# Shaping a Helical Minibinder Against a WD40 Domain Protein

A phenylalanine set in a proline-rich loop is the most distinctive residue of this binding site. It belongs to the target, an anaphase-promoting complex subunit 4-like WD40 domain-containing protein from Agaricomycetes. The binder is a helical miniprotein of 83 residues.

Target sequence: MTDVTTGQRTRKIRAHREIINSIDRTMASGSGIELIATGSDDGTVKIWEGGEEAGKQAVATFEVKCPVTSVCWSVDGNSVYVGAIDNEVHIYDLRKGEQVSSLMGHAETPTSLSLSPNGNYLLSPSFSSQTIIWDVRPFSPSPNRIHRVLQGAPAGFENTLLRGAWSKDDGGKRVALGGADRMVCIWDVDSGRILYKLPGHKGTVTAVDFHPKEPIILTGSKDGTMLLGEIEAGLNV

Starting binder sequence: SSPPLQRFLDILEANRGLIESGDYDGFFARGERAAEEIAAQTPDPEEARSASMNASNILIALRMAPDAAEKLRLLDEAKSFYS

The two are predicted to dock like this:
Amino acid sequence: MTDVTTGQRTRKIRAHREIINSIDRTMASGSGIELIATGSDDGTVKIWEGGEEAGKQAVATFEVKCPVTSVCWSVDGNSVYVGAIDNEVHIYDLRKGEQVSSLMGHAETPTSLSLSPNGNYLLSPSFSSQTIIWDVRPFSPSPNRIHRVLQGAPAGFENTLLRGAWSKDDGGKRVALGGADRMVCIWDVDSGRILYKLPGHKGTVTAVDFHPKEPIILTGSKDGTMLLGEIEAGLNV
Amino acid sequence: SSPPLQRFLDILEANRGLIESGDYDGFFARGERAAEEIAAQTPDPEEARSASMNASNILIALRMAPDAAEKLRLLDEAKSFYS
């Protein structure tokens, strides 16, 4: 039984028949109601309302029809980006209740999805060890919406879902991803170049996040440790 | 912009009145047909694929817009962006 915790008071809801691989939260446009997206091995993405009076049933269910590895809300809360084992990033429109598009270009399963701070770009690492930054603006200069293809953070062979992050500056100038090489790779988005490769962990680095104001990155590893890494803007560009 | 994509945008503009009158089904049916036609009429396969992808992206953005005012604003934005 796979459960989702919502609201201030803990509630257990049987959300999916299989493992939940990803959860994301947003605030509904205009209403302020918390919305939660869950993606599962059972091939569905489900949408839930938060709050004291939230029902015990999903308010929407999207049939992806293959295991879902990642979900991510658009900045305005009207769309859900969905990574799945069919190597696609599916885009569902909440208002229409259906899939409206797919981002195609990954050779292997996308492992996580992370939205840039302004909502214009989507970071999508994959098991191929290539990471794509997708252009999710209404109109893109790239017809296939590929903004950058990044390399340098190996996915390894253990099928670990590696989660990347964007720097918290307005434009999202940097992205970071941990790797099976026990390193954290940090890229400059505009150039696609590696800025840093940070050592320190003794196992696969599975999670990273940037500090909102200081040049610091938080990293977590399969070795059970977390590290704070100091970085400096513009160094070695 | 490519000539096939510009022809597509001209067709959408010619159909602007369907958005203004609330006939979204009519607008999108004509838009989808136009997208198929520019792909079929473009001899270079890469140019056809690029134009087809851009046309699809434009139609998706317009479908996702919540009302006529936003659809019209995005149509004008698309014409500027791809000019």

That phenylalanine is target Phe139, and at the start the binder surrounds it with Ile58 and Ala61 from helix 3 and Leu74, Glu77, Ala78, Phe81 and Tyr82 from helix 4. Helix 3 also reaches target Pro143, Asn144 and Arg145 along the same loop, and Val100 and Ser101 on a nearby strand.

All structures here are computed predictions, and all outcomes are judged from their interfaces rather than measured. Each candidate is made from the parent, the best design so far, and compared with it.

## Around target Phe139 and its loop

In the L74F variant, recognition of the target is predicted to be far poorer. Binder Leu74, on helix 4, rests against target Phe139, but with phenylalanine there the binder cannot be placed with confidence. Two aromatic rings can pack well given room, and the likely problem is that this spot offers too little.

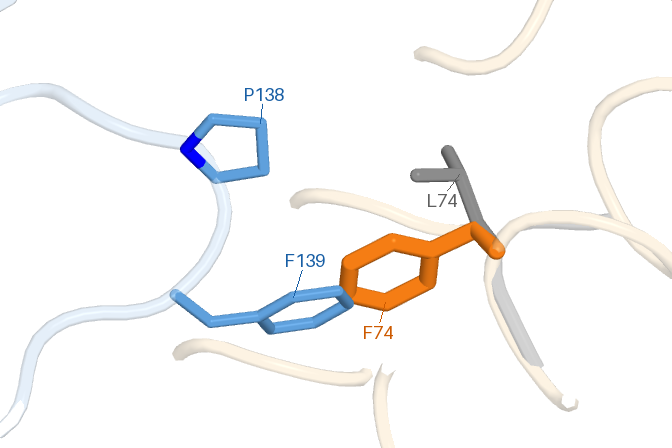
L74F laid onto the parent's pose near target Pro138 and Phe139, with the old side chain gray, the new one orange and target residues blue. Here and below, any dashes link polar atoms that lie close in one sampled model; the discussion ignores those that don't recur across predictions.

Under I58F and P66D, the interface is expected to become much weaker. In the parent, Ile58 lies against target Phe139, while Pro66, in a binder loop, grazes target Arg95. No reliable complex emerges. Crowding by the new ring is plausible, but so is a disturbance from losing the rigid proline.

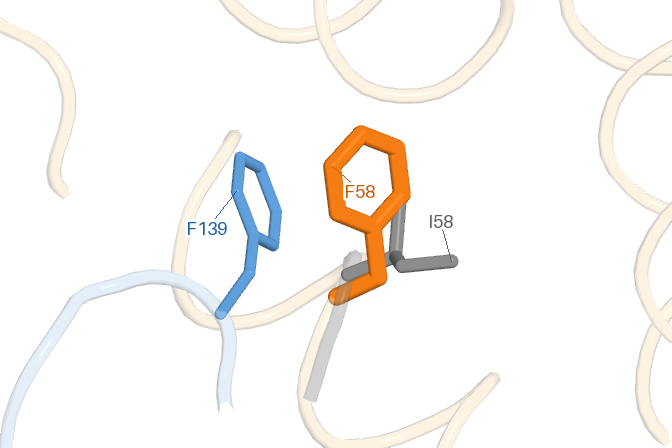
I58F laid onto the parent's pose beside target Phe139.

The short version for M53V with L74V: likely much worse binding. Binder Met53 covers target Pro143 and Asn144, and Leu74 meets target Phe139. The candidate has no dependable docking position. Valine is shorter than both residues and less suited to a helix, so either mutation could be responsible.

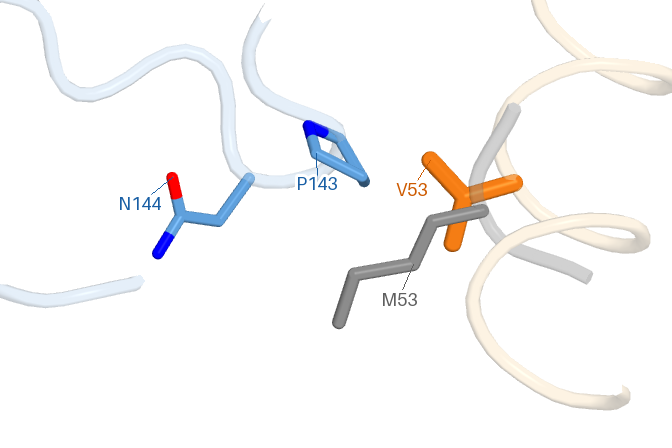
M53V beside target Pro143 and Asn144.

## Helix 4 and the strand-facing side of helix 3

With S50A, M64N and Y82F, predicted recognition is far poorer. Binder residue 50 still just brushes target Pro143, and Phe82 keeps the tyrosine's contact with target Phe139. However, the packing of Met64 on target Val100 gives way to glancing contacts with Asp93, Arg95, Lys96 and Val100, and binder Asn57 loses its hydrogen bond to target Arg145. These losses may explain the drop, though no single mutation is isolated.

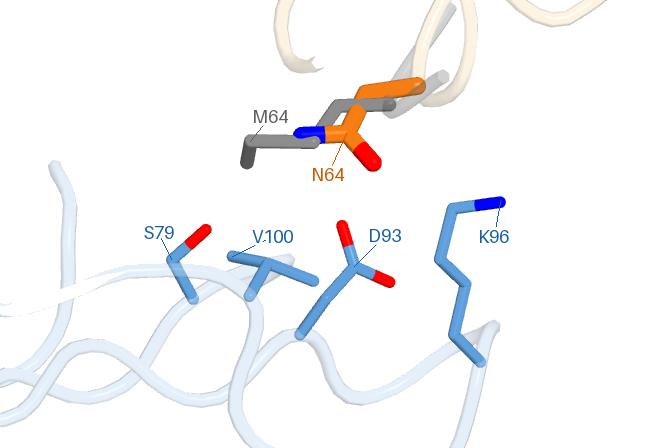
M64N among target Ser79, Asp93, Lys96 and Val100.

Under E77S and Y82R, the modelled interface becomes much weaker. Both original helix 4 side chains lie against target Phe139, and without them the binder's placement is uncertain. Serine probably cannot replace the packing of glutamate's carbon stem, while arginine substitutes a flexible, charged chain for an aromatic ring.

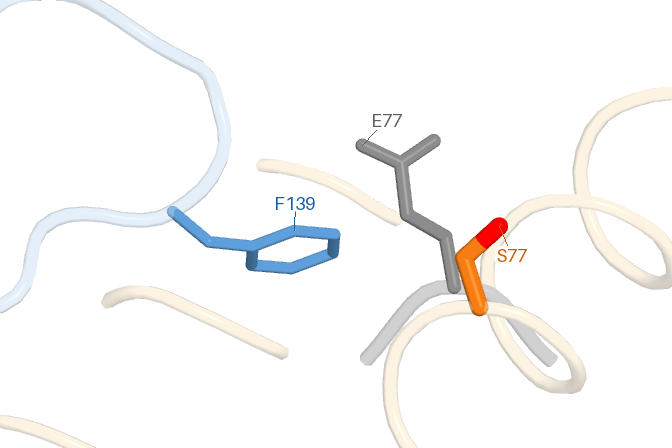
E77S laid onto the parent's pose next to target Phe139.

For I60V with F81M, the forecast is much worse binding. Binder residue 60 moves its contact from target Ser101 to Val100, and Met81 touches target Phe139, Ser140 and Pro141, just as Phe81 does. Binder Tyr82 gains a hydrogen bond to the backbone of target Ser140, but Asn57 loses its bond to target Arg145. Having the same neighbors need not mean an equal fit: methionine may cover this loop less well than a flat ring.

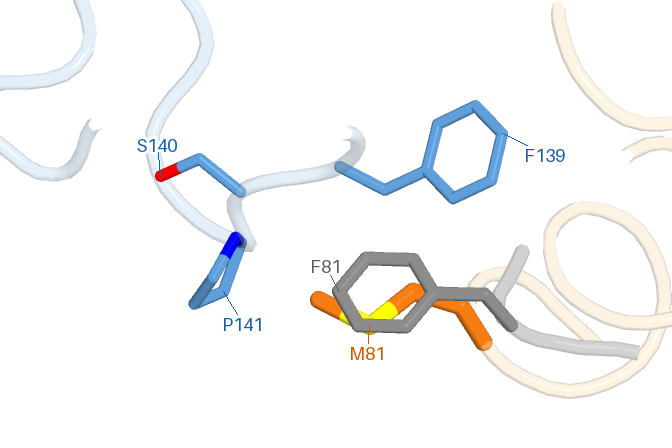
F81M against target Phe139, Ser140 and Pro141.

In the variant with M53T and E77M, computed recognition falls sharply. Binder Met53 normally meets target Pro143 and Asn144, and Glu77 meets target Phe139. The candidate yields no trustworthy complex, so the cause stays open: threonine may lack the reach, or methionine may be a poor stand-in for glutamate despite its aromatic neighbor.

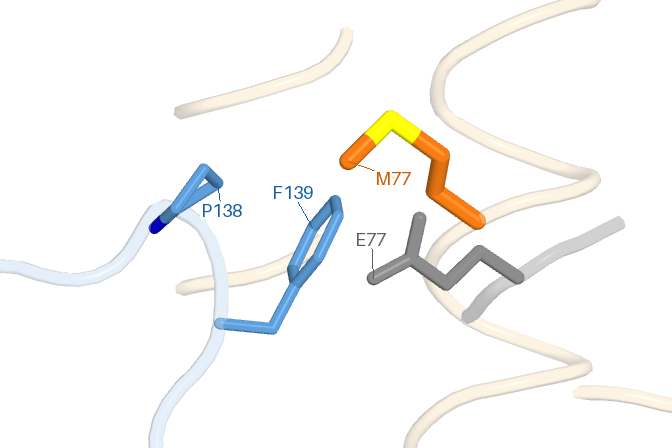
E77M near target Pro138 and Phe139.

Under I60F alone, the interface is predicted to become far weaker. Binder Ile60, on helix 3, sits against Ser101 of the target strand, and the larger ring leaves no convincing bound arrangement. Helix and strand may lie too close to admit it. The starting design remains the parent.

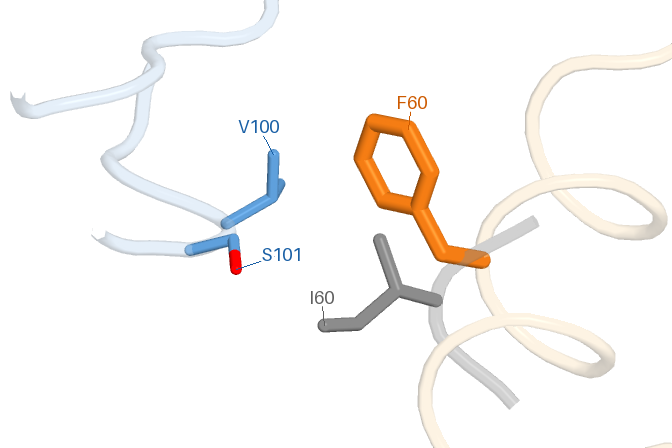
I60F beside target Val100 and Ser101.

## Along helix 3 and the rim of the interface

The short version for Y24F, E46D and M53L: likely better binding. Binder residues 24, on helix 2, and 46, on helix 3, have no lasting target contact before or after. Leu53 keeps methionine's contacts with target Pro143 and Asn144, while the backbone hydrogen bond from binder Arg63 to target Lys96 disappears. The contacts do not explain the gain. Leucine may offer similar packing with less flexibility, but it cannot take sole credit. All three mutations enter the parent.

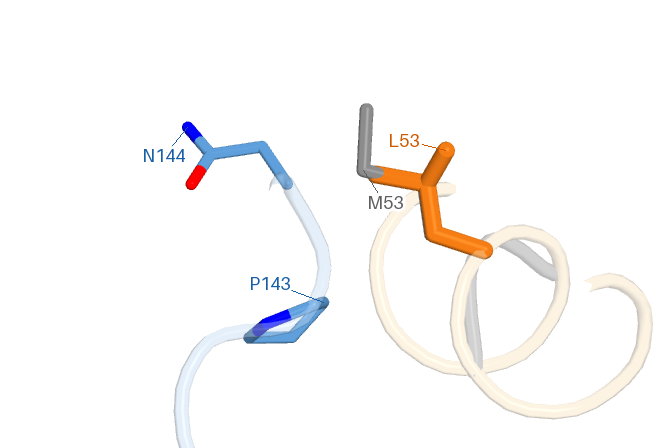
M53L against target Pro143 and Asn144.

With A61T, E77Q and F81Y, recognition is expected to be far poorer. All three original binder residues touch target Phe139, and Phe81 also covers target Ser140 and Pro141. The mutations look modest, yet the binder no longer docks reliably. The branch of threonine or the hydroxyl of tyrosine may intrude on a snug, largely nonpolar fit.

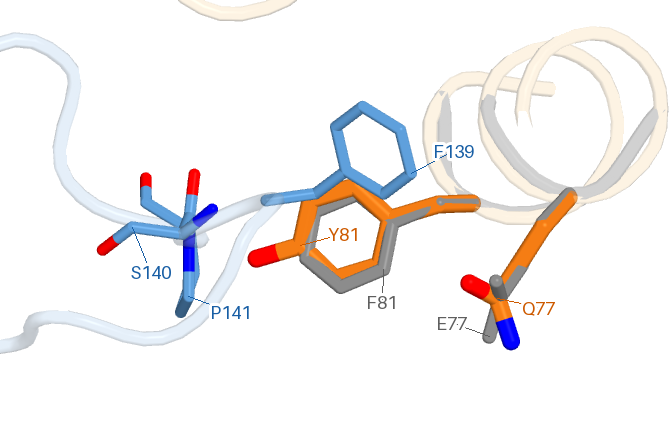
F81Y and E77Q laid onto the parent's pose around target Phe139, Ser140 and Pro141.

Under L53K and I60A, the modelled interface weakens greatly. In the parent, Leu53 meets target Pro143 and Asn144, and Ile60 now rests on target Val100. The candidate finds no well-defined position. Alanine removes most of a hydrophobic side chain, and lysine brings positive charge near target Arg145, so either could hurt.

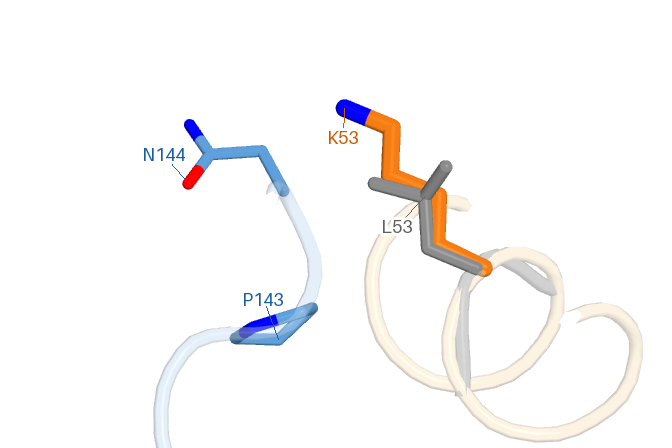
L53K laid onto the parent's pose by target Pro143 and Asn144.

For R49K with R63S, the prediction is better binding. Neither arginine nor lysine at binder position 49 holds a steady target contact, and Ser63, like Arg63, only skims target Lys96. Elsewhere, binder Ala61 gains packing on target Pro138, and Met64 on target Asp93. Removing a positive charge near that target lysine may let helix 3 settle, although the two mutations are not separated. Both carry forward.

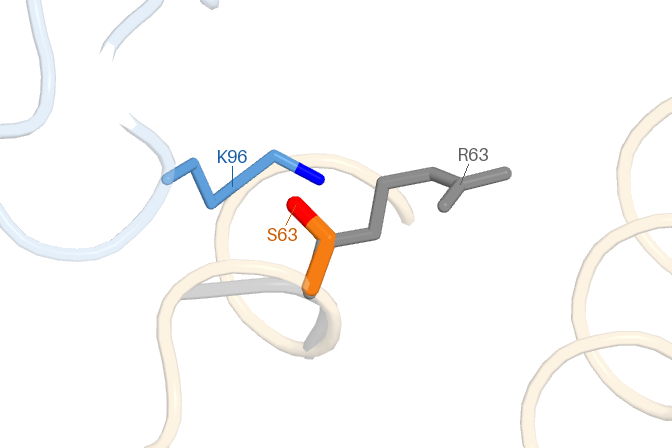
R63S next to target Lys96.

## Between the target's strands and loop

In the variant with N57Y and F81A, predicted recognition is far poorer. Binder Asn57 hydrogen-bonds to target Arg145 and the backbone of Pro143, whereas Tyr57 packs among target Ile91, Val136, Arg137, Pro138 and Arg145. Binder Ala81 keeps target Phe139 but loses Ser140 and Pro141.

The binder also shifts. Its Glu32 forms a salt bridge with target Lys96, and its Lys49 and Ser50 reach target Met104 and Pro143, respectively. Its Leu53 and Asn54 stop packing on target Pro143, and Leu53 also leaves target Asn144. Losing the Phe81 ring may outweigh the new contacts, though the tyrosine could carry its own cost.

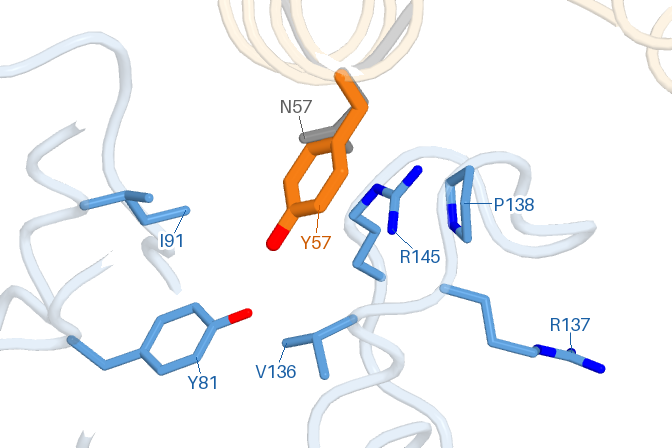
N57Y, with the parent laid onto the new pose, among target Tyr81, Ile91, Val136, Arg137, Pro138 and Arg145.

Under N57F alone, the interface is expected to become stronger. Binder Phe57 trades asparagine's two hydrogen bonds for packing on target Ile91, Val136 and Arg145. The binder shifts again, bringing its Glu32, Lys49 and Ser50 to target Lys96, Met104 and Pro143 as in the previous candidate. Its Leu53 and Asn54 give up packing on target Pro143, and its Ile60 on target Val100.

Covering this hydrophobic patch appears to be worth more than the contacts surrendered, and the candidate becomes the parent. It differs from the previous one only in lacking the hydroxyl at 57 and keeping Phe81, so one or both of those features matter greatly.

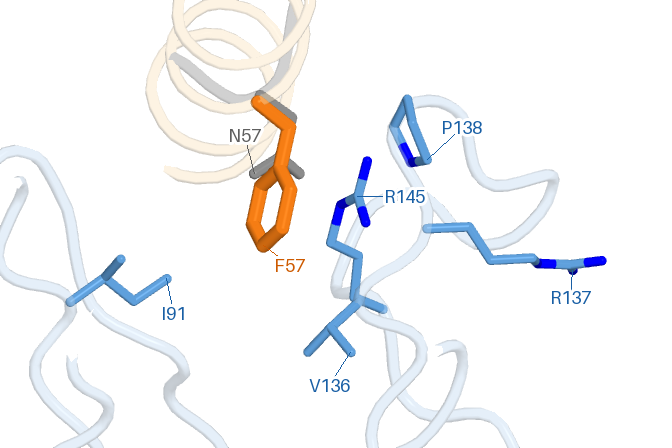
N57F, with the earlier binder laid onto the new pose, among target Ile91, Val136, Arg137, Pro138 and Arg145.

The short version for L53E, A61Y and F81D: likely much worse binding. The parent's Leu53 now lies on target Leu103, Asn144 and Arg145, its Ala61 on target Pro138, and its Phe81 across target Phe139 to Pro141. No credible complex is found. Two hydrophobic side chains become carboxylates, which are costly to bury, and a small one becomes bulky; any of these could spoil the fit.

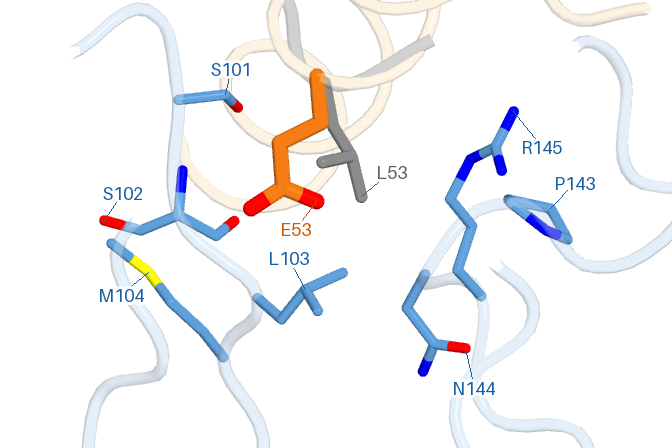
L53E laid onto the parent's pose near target Ser101 to Met104 and Pro143 to Arg145.

With L53T and M64N, predicted recognition is intact, about level with the parent. Binder Thr53 exchanges leucine's packing for light contact with target Ser101, Ser102, Leu103 and Arg145. Where binder Met64 rests on target Asp76 and Asn78, Asn64 hydrogen-bonds to both and to target Arg95. Binder Lys49 adds hydrogen bonds to target Ser102, and Ile60 regains target Val100.

Polar gains plausibly balance lost packing, and the parent is unchanged. Both mutations appear earlier in much poorer candidates, which suggests that their effects depend on the pose or on accompanying mutations.

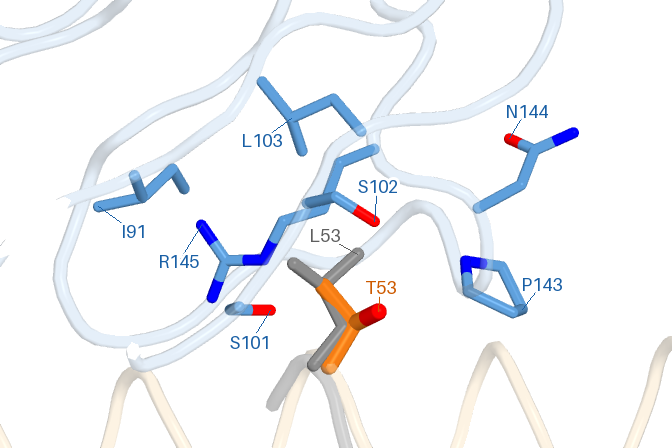
L53T among target Ile91, Ser101 to Leu103 and Pro143 to Arg145.

Under F57V, the computed interface becomes far weaker. Binder Phe57 spans target Ile91, Val136 and Arg145, and with valine the binder has no reliable placement. Hydrophobicity alone seems insufficient, probably because the short side chain cannot reach across the patch.

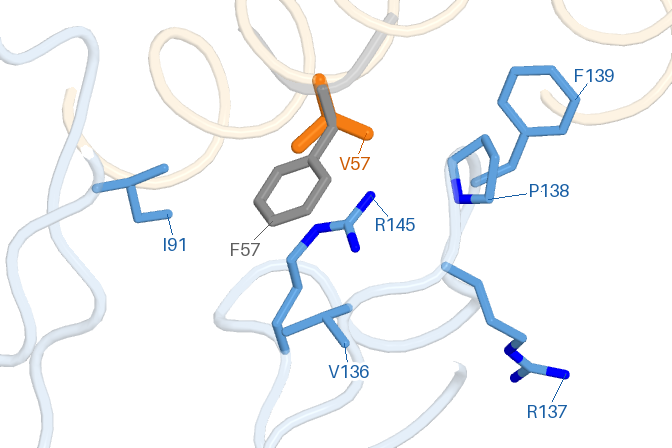
F57V laid onto the parent's pose near target Ile91, Val136 to Phe139 and Arg145.

## The interface as a whole

The best design is the N57F candidate, which also carries Y24F, E46D, R49K, M53L and R63S. It is predicted to bind far better than the start, with a confidently modelled interface.

Final binder sequence: SSPPLQRFLDILEANRGLIESGDFDGFFARGERAAEEIAAQTPDPDEAKSASLNASFILIALSMAPDAAEKLRLLDEAKSFYS

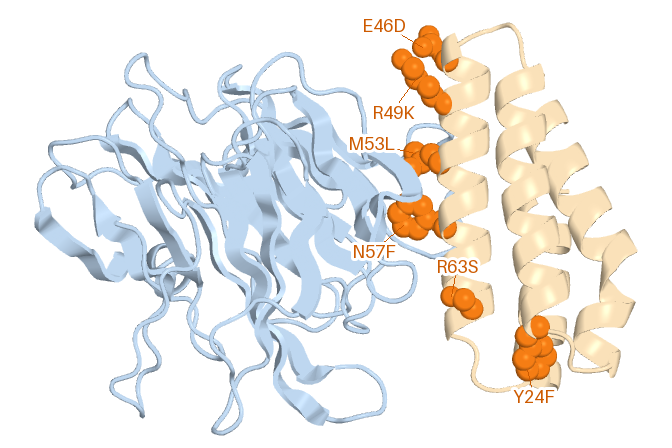
The final complex, with the target pale blue, the binder pale orange and side chains that differ from the start as orange spheres.

The predictions favor a binder that holds two neighboring patches. At target Ile91, Val136 and Arg145, they favor phenylalanine at binder position 57 over asparagine or valine. Around target Pro138 to Pro141, they favor keeping the original binder residues: small Ala61 and Ala78, aliphatic Ile58 and nearby Leu74, Glu77, and aromatic Phe81 and Tyr82. Every candidate that alters this group fares far worse, although only L74F is tested alone.

Polar contacts border these patches. Binder Glu32 pairs with target Lys96, and binder Asn54 hydrogen-bonds to target Arg145 and the Pro143 backbone. Binder Ser56 and Tyr82 bond to the backbones of target Val100 and Ser140, and binder Ser63 makes a backbone hydrogen bond to target Arg95. Binder positions 53 and 64 allow some latitude in the final pose, where leucine with methionine and threonine with asparagine do about equally well.

The predictions argue against phenylalanine at binder positions 60 and 74, at least in the starting pose, and against valine at 57. More tentatively, because these mutations come in combinations, they disfavor charge at 53, extra bulk at 58 or 61, and replacing the phenylalanine at 81.